A binder at this site on the bacterial UPF0235 protein UR30_C0007G0024 had to cover aromatic and aliphatic side chains while also satisfying the charged and polar groups scattered among them, across a helix and neighbouring strands. The candidate was an antibody Fv. Every effect on binding described here, like every structure, was predicted by computation rather than measured.

Target sequence: MLEKLKNHLASNSPTYLRVKVIPKSTKTEIVEILDDETIKIRLNAAPEKGKANIELIAYLSKTFKIPKNNITIISGHATPLKLIKII

Starting antibody: VH: QVQLVQSGAEVKKPGSSVKVSCKASGGDFNYISISWVRQAPGQGLEYLGWIDLIEDETKYNEKFKGRVTITADKSTSTAYMELSSLRSEDTAVYYCARTYLLALSLDNAFQYWGQGTMVTVSS VL: DVVMTQSPLSLPVTLGQPASISCRSSQSYVDSNGNAYLYWFQQRPGQSPRRLIYKVSNRSSGVPDRFSGSGSGTDFTLKISRVEAEDVGVYYCMQDRQGPATFGQGTKLEIK

Folding the sequences together gives this model.
């Protein structure tokens, strides 16, 4: 599934991710991809929404080699469930 | 199971309007786009426009700008296409087609189509 | 608008023989990763269009492997290695990247 996600993002723009974040973790990583296509990501960041969101964008940028300016949280800024646009 | 069911055939007079519905099931309506395509008798396929249900954004083929309006009702999982100022050359079968917008390996742009709605414009 | 030009427009084929349909775009179109959004559809008599090929060469689920797509730049091809009776219909290419999506004129495939 993760390889399919990497391949999809490499071949599609714009595209959308539905992400559920788990803050206050010891490591930032994708934990699993649920059957409903929600990507669970634990974050090594404080639960304050600004800090978790910064860590999330940085992680996605690094993991998928996408400039941070091409990654936008379009809903869920203040909640664990987020919708992210990637261009 | 993804399914798109369209409203029934319509006969219209020139100068009137028609509104075709497309009810989507078997997926999450909030994460799709619906495209509209028509086919005049004996002719090829022609794109009309599209609605993105994530961002509630529409785009139209400039050929039809001003005459086509695409909307959706999320509570009923239904998209609509309205064509105004009808002419005889608007006689066609109108199709809706679905694209799933979330990024998992399901590139399904135009993979699911409605059954088509015949619109006849007769003087 | 990108104009998609198909050739031939009428394609009579002997059952079991190969078929080839050409699609040419009026301008090159690719995304930031070099991918072309070129699709092939089959429309059997009396039916809605069915997507055969997406992004030049990827077969849709349930499409037989006798169908293949290829091409780059402005020139794209759909091939059927061995035509069967069920392949009768009209085939359309489509681009979905530059401006409004646009379709080729269609190629009517018939068994002669």
């Amino acid at each position: 599934m993760l390889e399919k996600l990497k391949n999809h993002l490499a071949s599609n723009s714009p595209t959308y991710l539905r992400v559920k974040v788990i803050p206050k973790s010891t490591k930032t990583e994708i934990v699993e991809i649920l059957d409903d296509e929600t990507i669970k990501i634990r974050l090594n960041a404080a639960p304050e929404k600004g800090k978790a969101n910064i860590e999330l964008i940085a992680y996605l940028s690094k993991t998928f080699k996408i400039p941070k300016n091409n990654i936008t949280i379009i809903s869920g800024h203040a909640t664990p469930l987020k919708l992210i646009k990637i261009i | 199971q993804v399914q798109l069911v369209q409203s029934g055939a319509e006969v219209k007079k020139p100068g009137s309007s028609v509104k075709v519905s497309c009810k989507a099931s078997g997926g999450d309506f909030n994460y799709i786009s619906i495209s509209w395509v028509r086919q005049a008798p004996g002719q090829g396929l022609e794109y009309l426009g599209w609605i993105d249900l994530i961002e509630d954004e529409t785009k139209y083929n400039e050929k039809f700008k001003g005459r086509v309006t695409i909307t959706a009702d999320k509570s009923t999982s239904t998209a609509y296409m309205e064509l105004s100022s009808l002419r005889s050359e608007d006689t066609a079968v109108y199709y809706c087609a679905r694209t799933y917008l979330l990024a998992l390996s399901l590139d399904n742009a135009f993979q699911y189509w409605g059954q088509g709605t015949m619109v006849t414009v007769s003087s | 608008d990108v104009v998609m030009t198909q050739s031939p427009l009428s394609l009579p084929v002997t059952l079991g023989q190969p078929a080839s349909i050409s699609c040419r775009s009026s301008q090159s179109y690719v995304d930031s990763n070099g991918n072309a959004y070129l699709y092939w559809f089959q429309q059997r008599p009396g039916q809605s269009p069915r997507r055969l090929i997406y992004k030049v060469s990827n077969r849709s689920s349930g499409v037989p492997d006798r169908f293949s797509g290829s091409g780059s730049g402005t020139d794209f091809t759909l091939k059927i290695s061995r035509v069967e009776a069920e392949d009768v219909g009209v085939y359309y290419c489509m681009q979905d990247r530059q401006g409004p999506a646009t379709f080729g004129q269609g190629t009517k495939l018939e068994i002669k």

Numbering runs sequentially along each chain. Antibody residues are marked heavy or light, and all others belong to the target.

In the starting model, heavy CDR-H2 and CDR-H3 surrounded the target's strand residue Tyr16. Heavy Glu55 formed a salt bridge with Lys85, heavy Tyr31 hydrogen-bonded to Arg18, and the light chain met the end of the helix around Ala10, Ser11 and Asn12.

## Mutant 1: heavy 28 and light 31

Changing heavy aspartate 28 to asparagine and light aspartate 31 to histidine was predicted to be helpful, and this mutant became the current lead. Heavy Asp28 had grazed Arg18, whereas the asparagine made no lasting contact. Light position 31 traded a faint contact with Ser11 for faint ones with Ala10 and Ile87. Some heavy-chain packing on Arg18 and Leu83 was lost, so the contacts did not explain the gain.

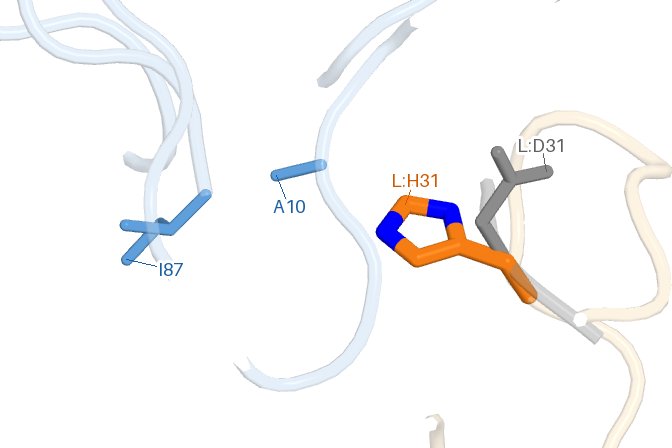
Light aspartate 31 to histidine near Ala10 and Ile87, with the old binder laid onto the new pose, the old side chain gray, the new one orange and target residues blue. In every panel, a dashed line is a polar contact in that particular model; some don't hold up in repeat predictions, and the text doesn't count them.

## Mutant 2: heavy 101 and 107

Heavy leucine 101 to tyrosine, with heavy aspartate 107 to proline, came out behind the current lead in the prediction. The tyrosine kept the contacts with Tyr16 and added a backbone hydrogen bond to Thr15. The proline lay against His8 and Asn12 but, having no amide hydrogen, lacked the aspartate's backbone bond to His8. Heavy Asp52 also lost its bond to Tyr16. These losses may have outweighed the additions.

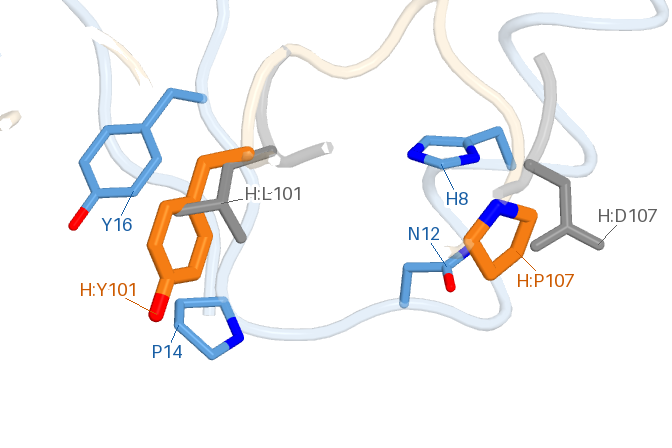
Heavy leucine 101 to tyrosine and aspartate 107 to proline, with His8, Asn12 and Tyr16.

## Mutant 3: heavy 54

The mutation of heavy isoleucine 54 to tyrosine was predicted to be harmful. The isoleucine had rested on Tyr16, and the ring reached Leu83 as well, but the antibody shifted on the target. The larger side chain perhaps could not fit without disturbing the surrounding interface.

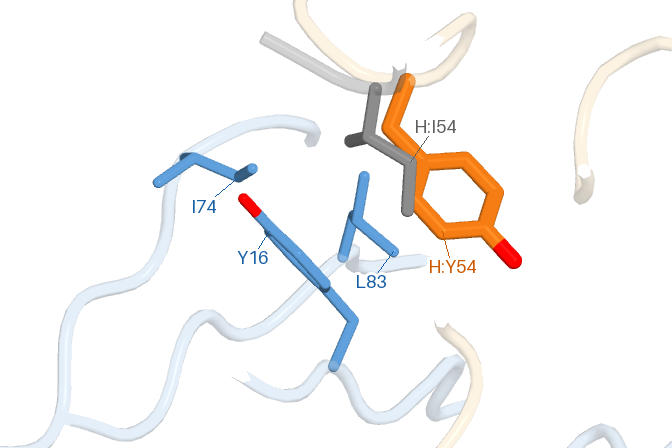
Heavy isoleucine 54 to tyrosine, with Tyr16, Ile74 and Leu83.

## Mutant 4: heavy 55

Heavy glutamate 55 to phenylalanine came out far behind in the prediction. The glutamate had hydrogen-bonded to Tyr16, paired with the charge of Lys85, and packed against both and Ile74. The mutant could not be placed reliably on the target, so its contacts were unknown. Replacing a well-partnered carboxylate with a bulky nonpolar ring was a plausible cause.

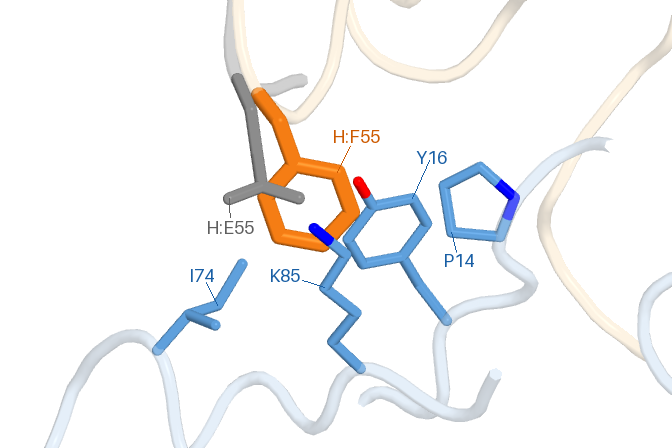
Heavy glutamate 55 to phenylalanine, laid onto the earlier pose beside Tyr16, Ile74 and Lys85.

## Mutant 5: heavy 52

Heavy aspartate 52 to asparagine came out ahead in the prediction and was carried forward. Acid and amide both hydrogen-bonded to Tyr16, and light Asn35 gained packing on Ser11. A neutral group may have supplied the bond at a lower cost in shed water, or with less repulsion from heavy Glu55.

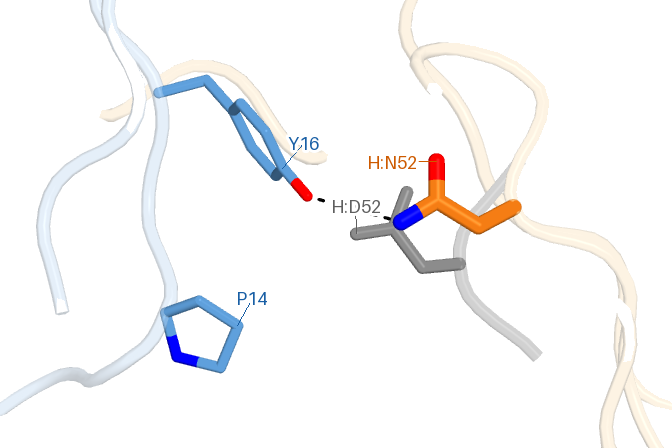
Heavy aspartate 52 to asparagine, with Pro14 and Tyr16.

## Mutant 6: heavy 33 and light 96

Together, heavy serine 33 to alanine and light aspartate 96 to asparagine were predicted to be harmful. Neither original residue had steadily touched the target, and of the replacements only the asparagine brushed it, at Asn12. The antibody moved, gaining contacts at Ala10, Asn12 and Pro14 while losing packing at His8, Ser11 and Leu83. The exchange appeared unfavorable, though neither mutation could be singled out.

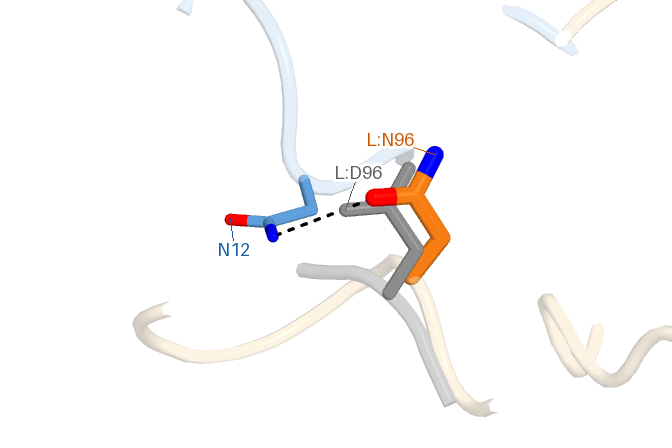
Light aspartate 96 to asparagine near Asn12, with the old binder laid onto the new pose.

## Mutant 7: heavy 31

Changing heavy tyrosine 31 to glutamate put the mutant behind in the prediction. The tyrosine had hydrogen-bonded to Arg18 and leaned on Leu83. Glutamate made a salt bridge with Arg18 but left the leucine, suggesting that charge pairing did not make up for the ring's nonpolar contact.

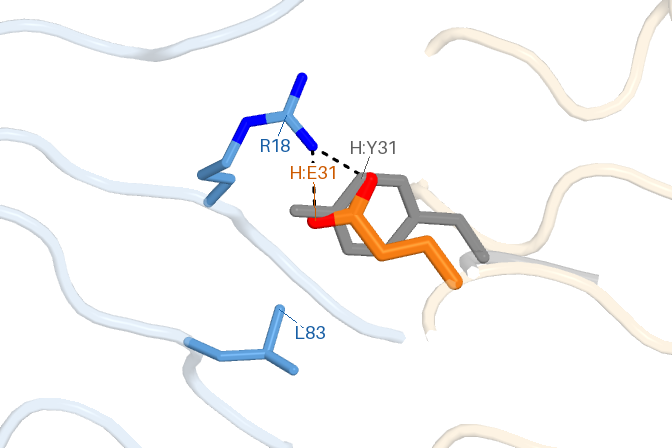
Heavy tyrosine 31 to glutamate, with Arg18 and Leu83.

## Mutant 8: heavy 108 and light 37

Heavy asparagine 108 to serine, combined with light tyrosine 37 to asparagine, was predicted to be helpful, and both entered the current lead. Heavy position 108 made no steady contact in either form. Light Tyr37 had hydrogen-bonded to the backbone of Ser11, which the shorter asparagine only skimmed, and heavy Ile54 lost packing on Leu83. The contacts left this gain unexplained.

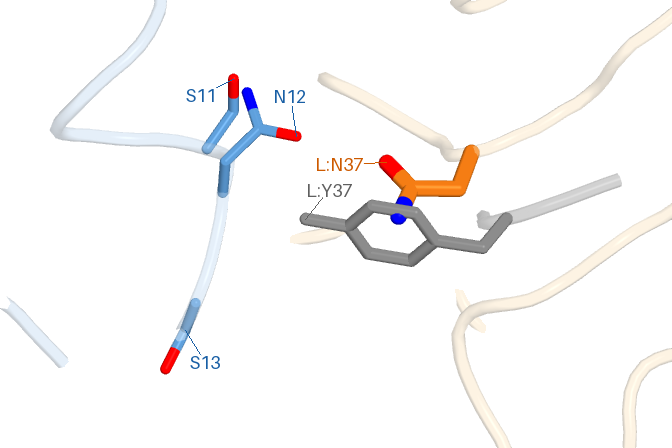
Light tyrosine 37 to asparagine, with Ser11, Asn12 and Ser13.

## Mutant 9: heavy 55 and light 33

The pairing of heavy glutamate 55 to aspartate with light asparagine 33 to leucine came out behind in the prediction. Aspartate retained the hydrogen bond to Tyr16 and the salt bridge to Lys85, but no longer packed against them or Ile74. The leucine settled on Ala10, which the asparagine had scarcely reached, while light Lys55 lost its bond to Asn12. Glutamate's extra methylene may have mattered, although this mutant did not isolate it.

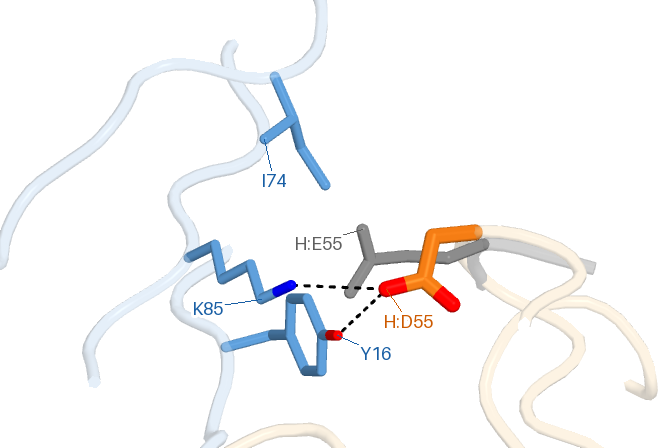
Heavy glutamate 55 to aspartate, with Tyr16, Ile74 and Lys85.

## Mutant 10: heavy 55

Heavy glutamate 55 to alanine was predicted to be harmful. The salt bridge, hydrogen bond and packing gave way to a glancing contact with Tyr16. Taken with the phenylalanine and aspartate mutants, this suggested that the position needed both negative charge and reach.

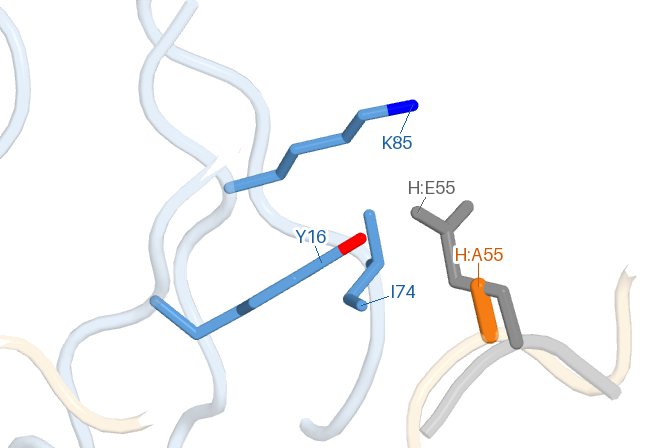
Heavy glutamate 55 to alanine, with Tyr16, Ile74 and Lys85.

## Mutant 11: heavy 99 and 109

Heavy threonine 99 to serine and heavy alanine 109 to leucine were jointly predicted to be harmless, but brought no advantage and were not kept. Neither of these CDR-H3 positions steadily engaged the target before or after.

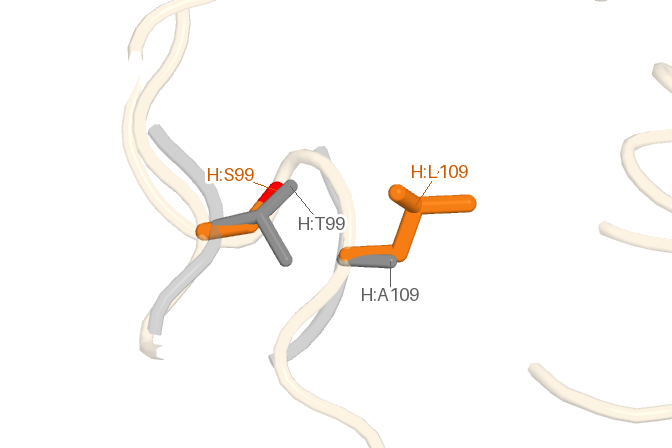
Heavy threonine 99 to serine and alanine 109 to leucine, with no target residue close enough to draw.

## Mutant 12: light 35

Light asparagine 35 to glutamate came out about level in the prediction, and the current lead stood. Both side chains hydrogen-bonded to Ser11 and packed against it. A serine hydroxyl can partner an amide or a carboxylate, which probably accounted for the tolerance.

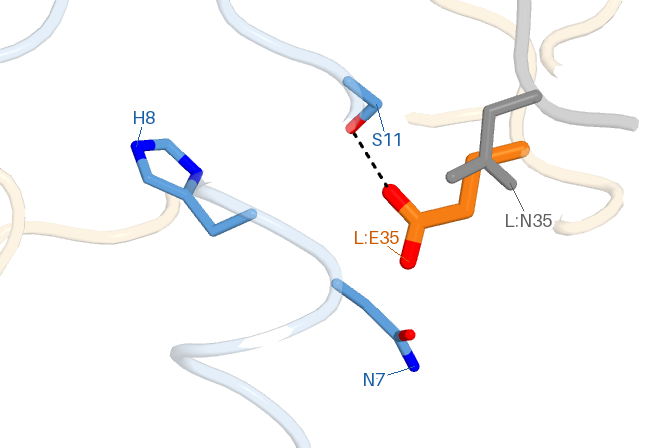
Light asparagine 35 to glutamate, with Asn7, His8 and Ser11.

## Mutant 13: light 60

The mutation of light serine 60 to aspartate was predicted to be helpful and joined the current lead. Neither residue at this CDR-L2 position held a steady contact with the target. A longer-range electrostatic effect was possible, but the contacts offered no explanation.

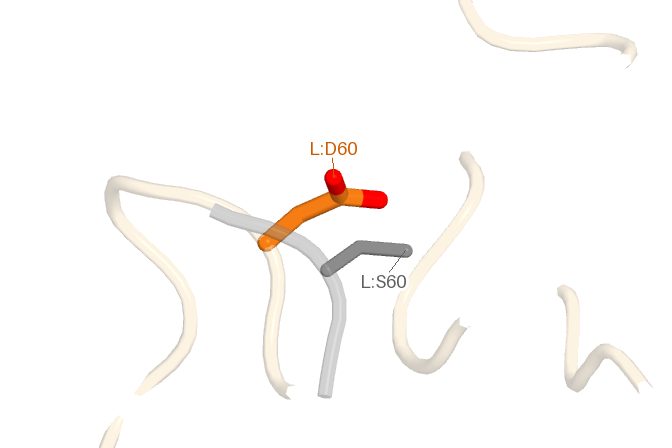
Light serine 60 to aspartate, with no target residue close enough to draw.

## Mutant 14: heavy 52 and 103

Heavy asparagine 52 to glutamine, with heavy alanine 103 to leucine, was predicted to be very harmful. Both positions kept their hydrogen bonds to Tyr16. The alanine had rested on Thr15, whereas the leucine reached among Leu5, His8, Leu9 and Leu17, and heavy Ser105 lost its backbone bond to Glu37. The leucine may have crowded the junction of helix and strand, or the longer glutamine may have fitted poorly.

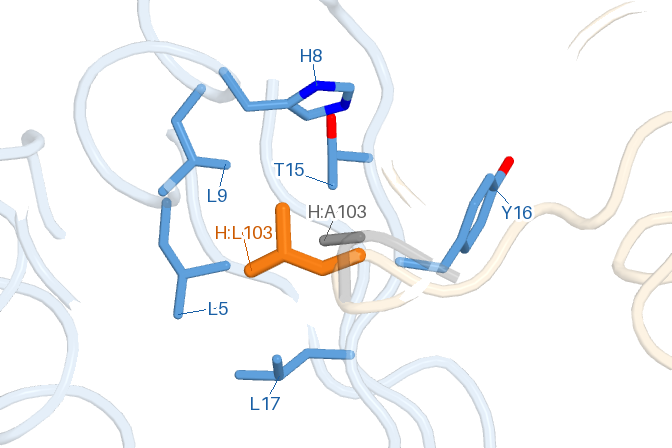
Heavy alanine 103 to leucine, with Leu5, His8, Leu9, Thr15, Tyr16 and Leu17.

## Mutant 15: heavy 100 and 106

Changing heavy tyrosine 100 to serine and heavy leucine 106 to proline made little difference in the prediction, and neither was retained. The serine gave up a marginal contact with Glu37, while proline covered Lys4 and His8 as leucine had. Heavy Asp107 gained a salt bridge to Lys4, without evident net benefit.

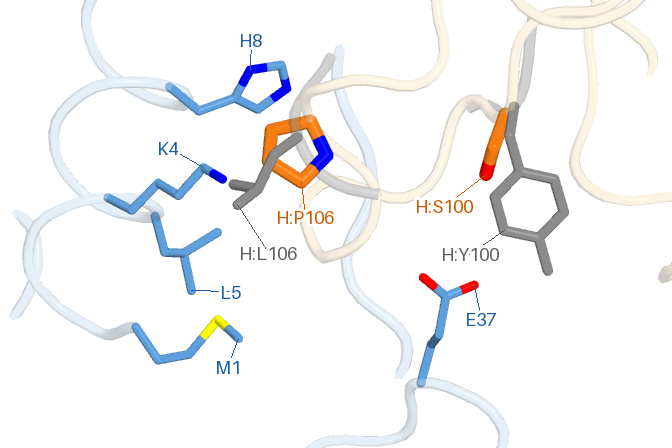
Heavy leucine 106 to proline and tyrosine 100 to serine, with Lys4, His8 and Glu37.

## Mutant 16: light 101

Light alanine 101 to valine was predicted to be harmless but no better, leaving the current lead unchanged. Neither side chain in this CDR-L3 position made a lasting contact. The backbone bond from heavy Ser105 to Glu37 disappeared here too, so its loss alone was unlikely to explain mutant 14.

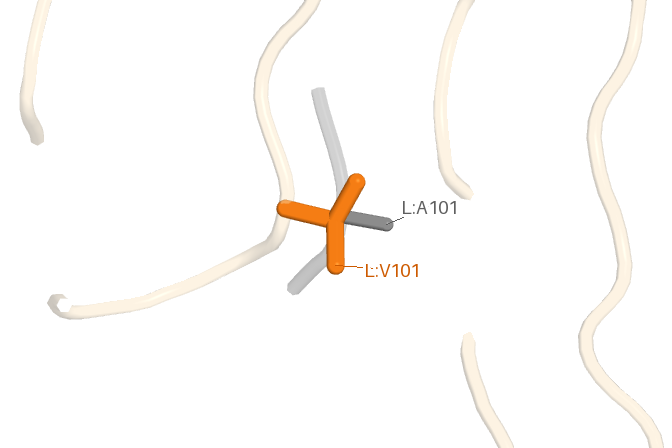
Light alanine 101 to valine, with no target residue close enough to draw.

## Mutant 17: heavy 54

Heavy isoleucine 54 to tyrosine, now made in the updated lead, came out far behind in the prediction. This time the ring lay on Ile74 and Leu83 and gave up the isoleucine's packing on Tyr16. In both backgrounds, tyrosine seemed to fit this spot less well than the compact, branched isoleucine.

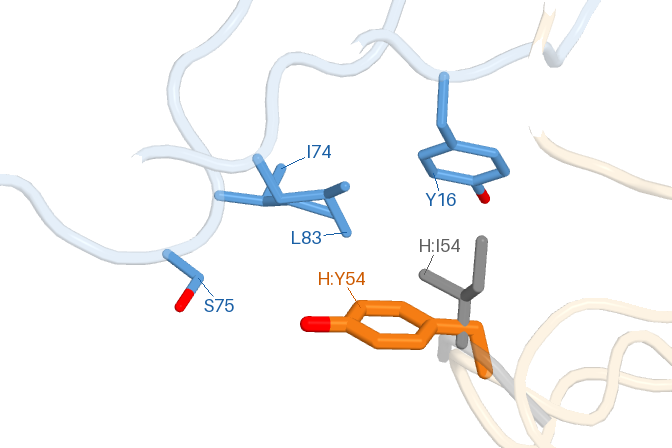
Heavy isoleucine 54 to tyrosine, with Tyr16, Ile74, Ser75 and Leu83.

## Mutant 18: heavy 31 and 102

The combination of heavy tyrosine 31 to aspartate and heavy leucine 102 to tryptophan was predicted to be harmful. Aspartate lost the tyrosine's hold on Arg18 and Leu83. Tryptophan kept the leucine's packing on Tyr16 and Arg18 and extended it to Leu17 and Leu83, while other contacts came and went. Loss of the tyrosine was a plausible cause, given mutant 7, but the tryptophan's own effect remained unknown.

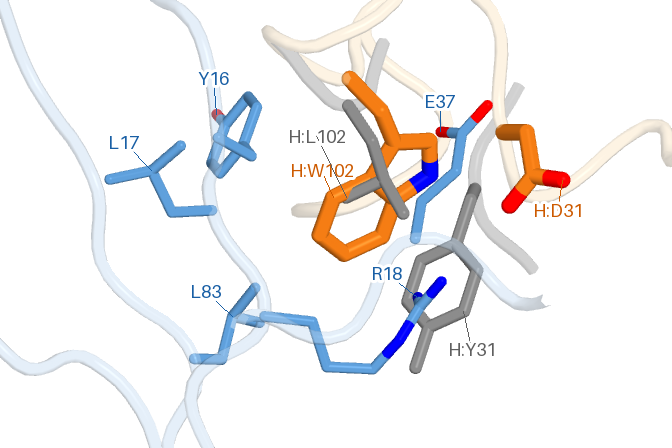
Heavy leucine 102 to tryptophan and tyrosine 31 to aspartate, with Tyr16, Leu17, Arg18 and Leu83.

## The final design

Mutant 13 was the best overall and came out far ahead of the starting antibody in the prediction. It carried heavy Asn28, Asn52 and Ser108 and light His31, Asn37 and Asp60, and its interface was modelled with confidence.

Final antibody: VH: QVQLVQSGAEVKKPGSSVKVSCKASGGNFNYISISWVRQAPGQGLEYLGWINLIEDETKYNEKFKGRVTITADKSTSTAYMELSSLRSEDTAVYYCARTYLLALSLDSAFQYWGQGTMVTVSS VL: DVVMTQSPLSLPVTLGQPASISCRSSQSYVHSNGNANLYWFQQRPGQSPRRLIYKVSNRDSGVPDRFSGSGSGTDFTLKISRVEAEDVGVYYCMQDRQGPATFGQGTKLEIK

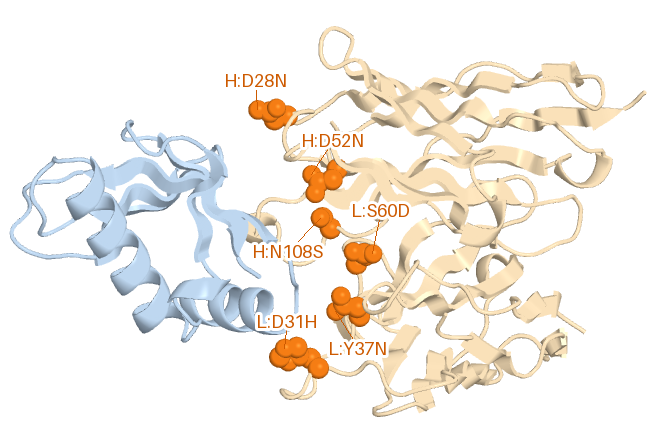
The whole final complex, with the target pale blue, the antibody pale orange and side chains that differ from the start as orange spheres.

## What the predictions favored

The predictions favored an interface built around the target's Tyr16. In CDR-H2, that meant a short neutral amide at heavy 52, a branched aliphatic residue at heavy 54, and a glutamate at heavy 55 that both packed and paired with Lys85. In CDR-H3, heavy Leu101 and Leu102 covered Tyr16 while the small heavy Ala103 bonded to it backbone to backbone. Heavy Leu104 and Leu106 lay against the helix, and heavy Ser105 bonded to Glu37. Tyrosine suited heavy 31, where it served both Arg18 and Leu83.

At the end of the helix, light His31 met Ala10 and Ser11, and light 35 accepted either an amide or an acid. Several gains involved positions with little or no direct contact, so the periphery also deserved attention. The predictions disfavored replacing heavy Glu55, putting an acid at heavy 31 or placing tyrosine at heavy 54. Larger residues at heavy 101 to 103 also fell behind despite adding contacts, though each was tested only alongside another mutation.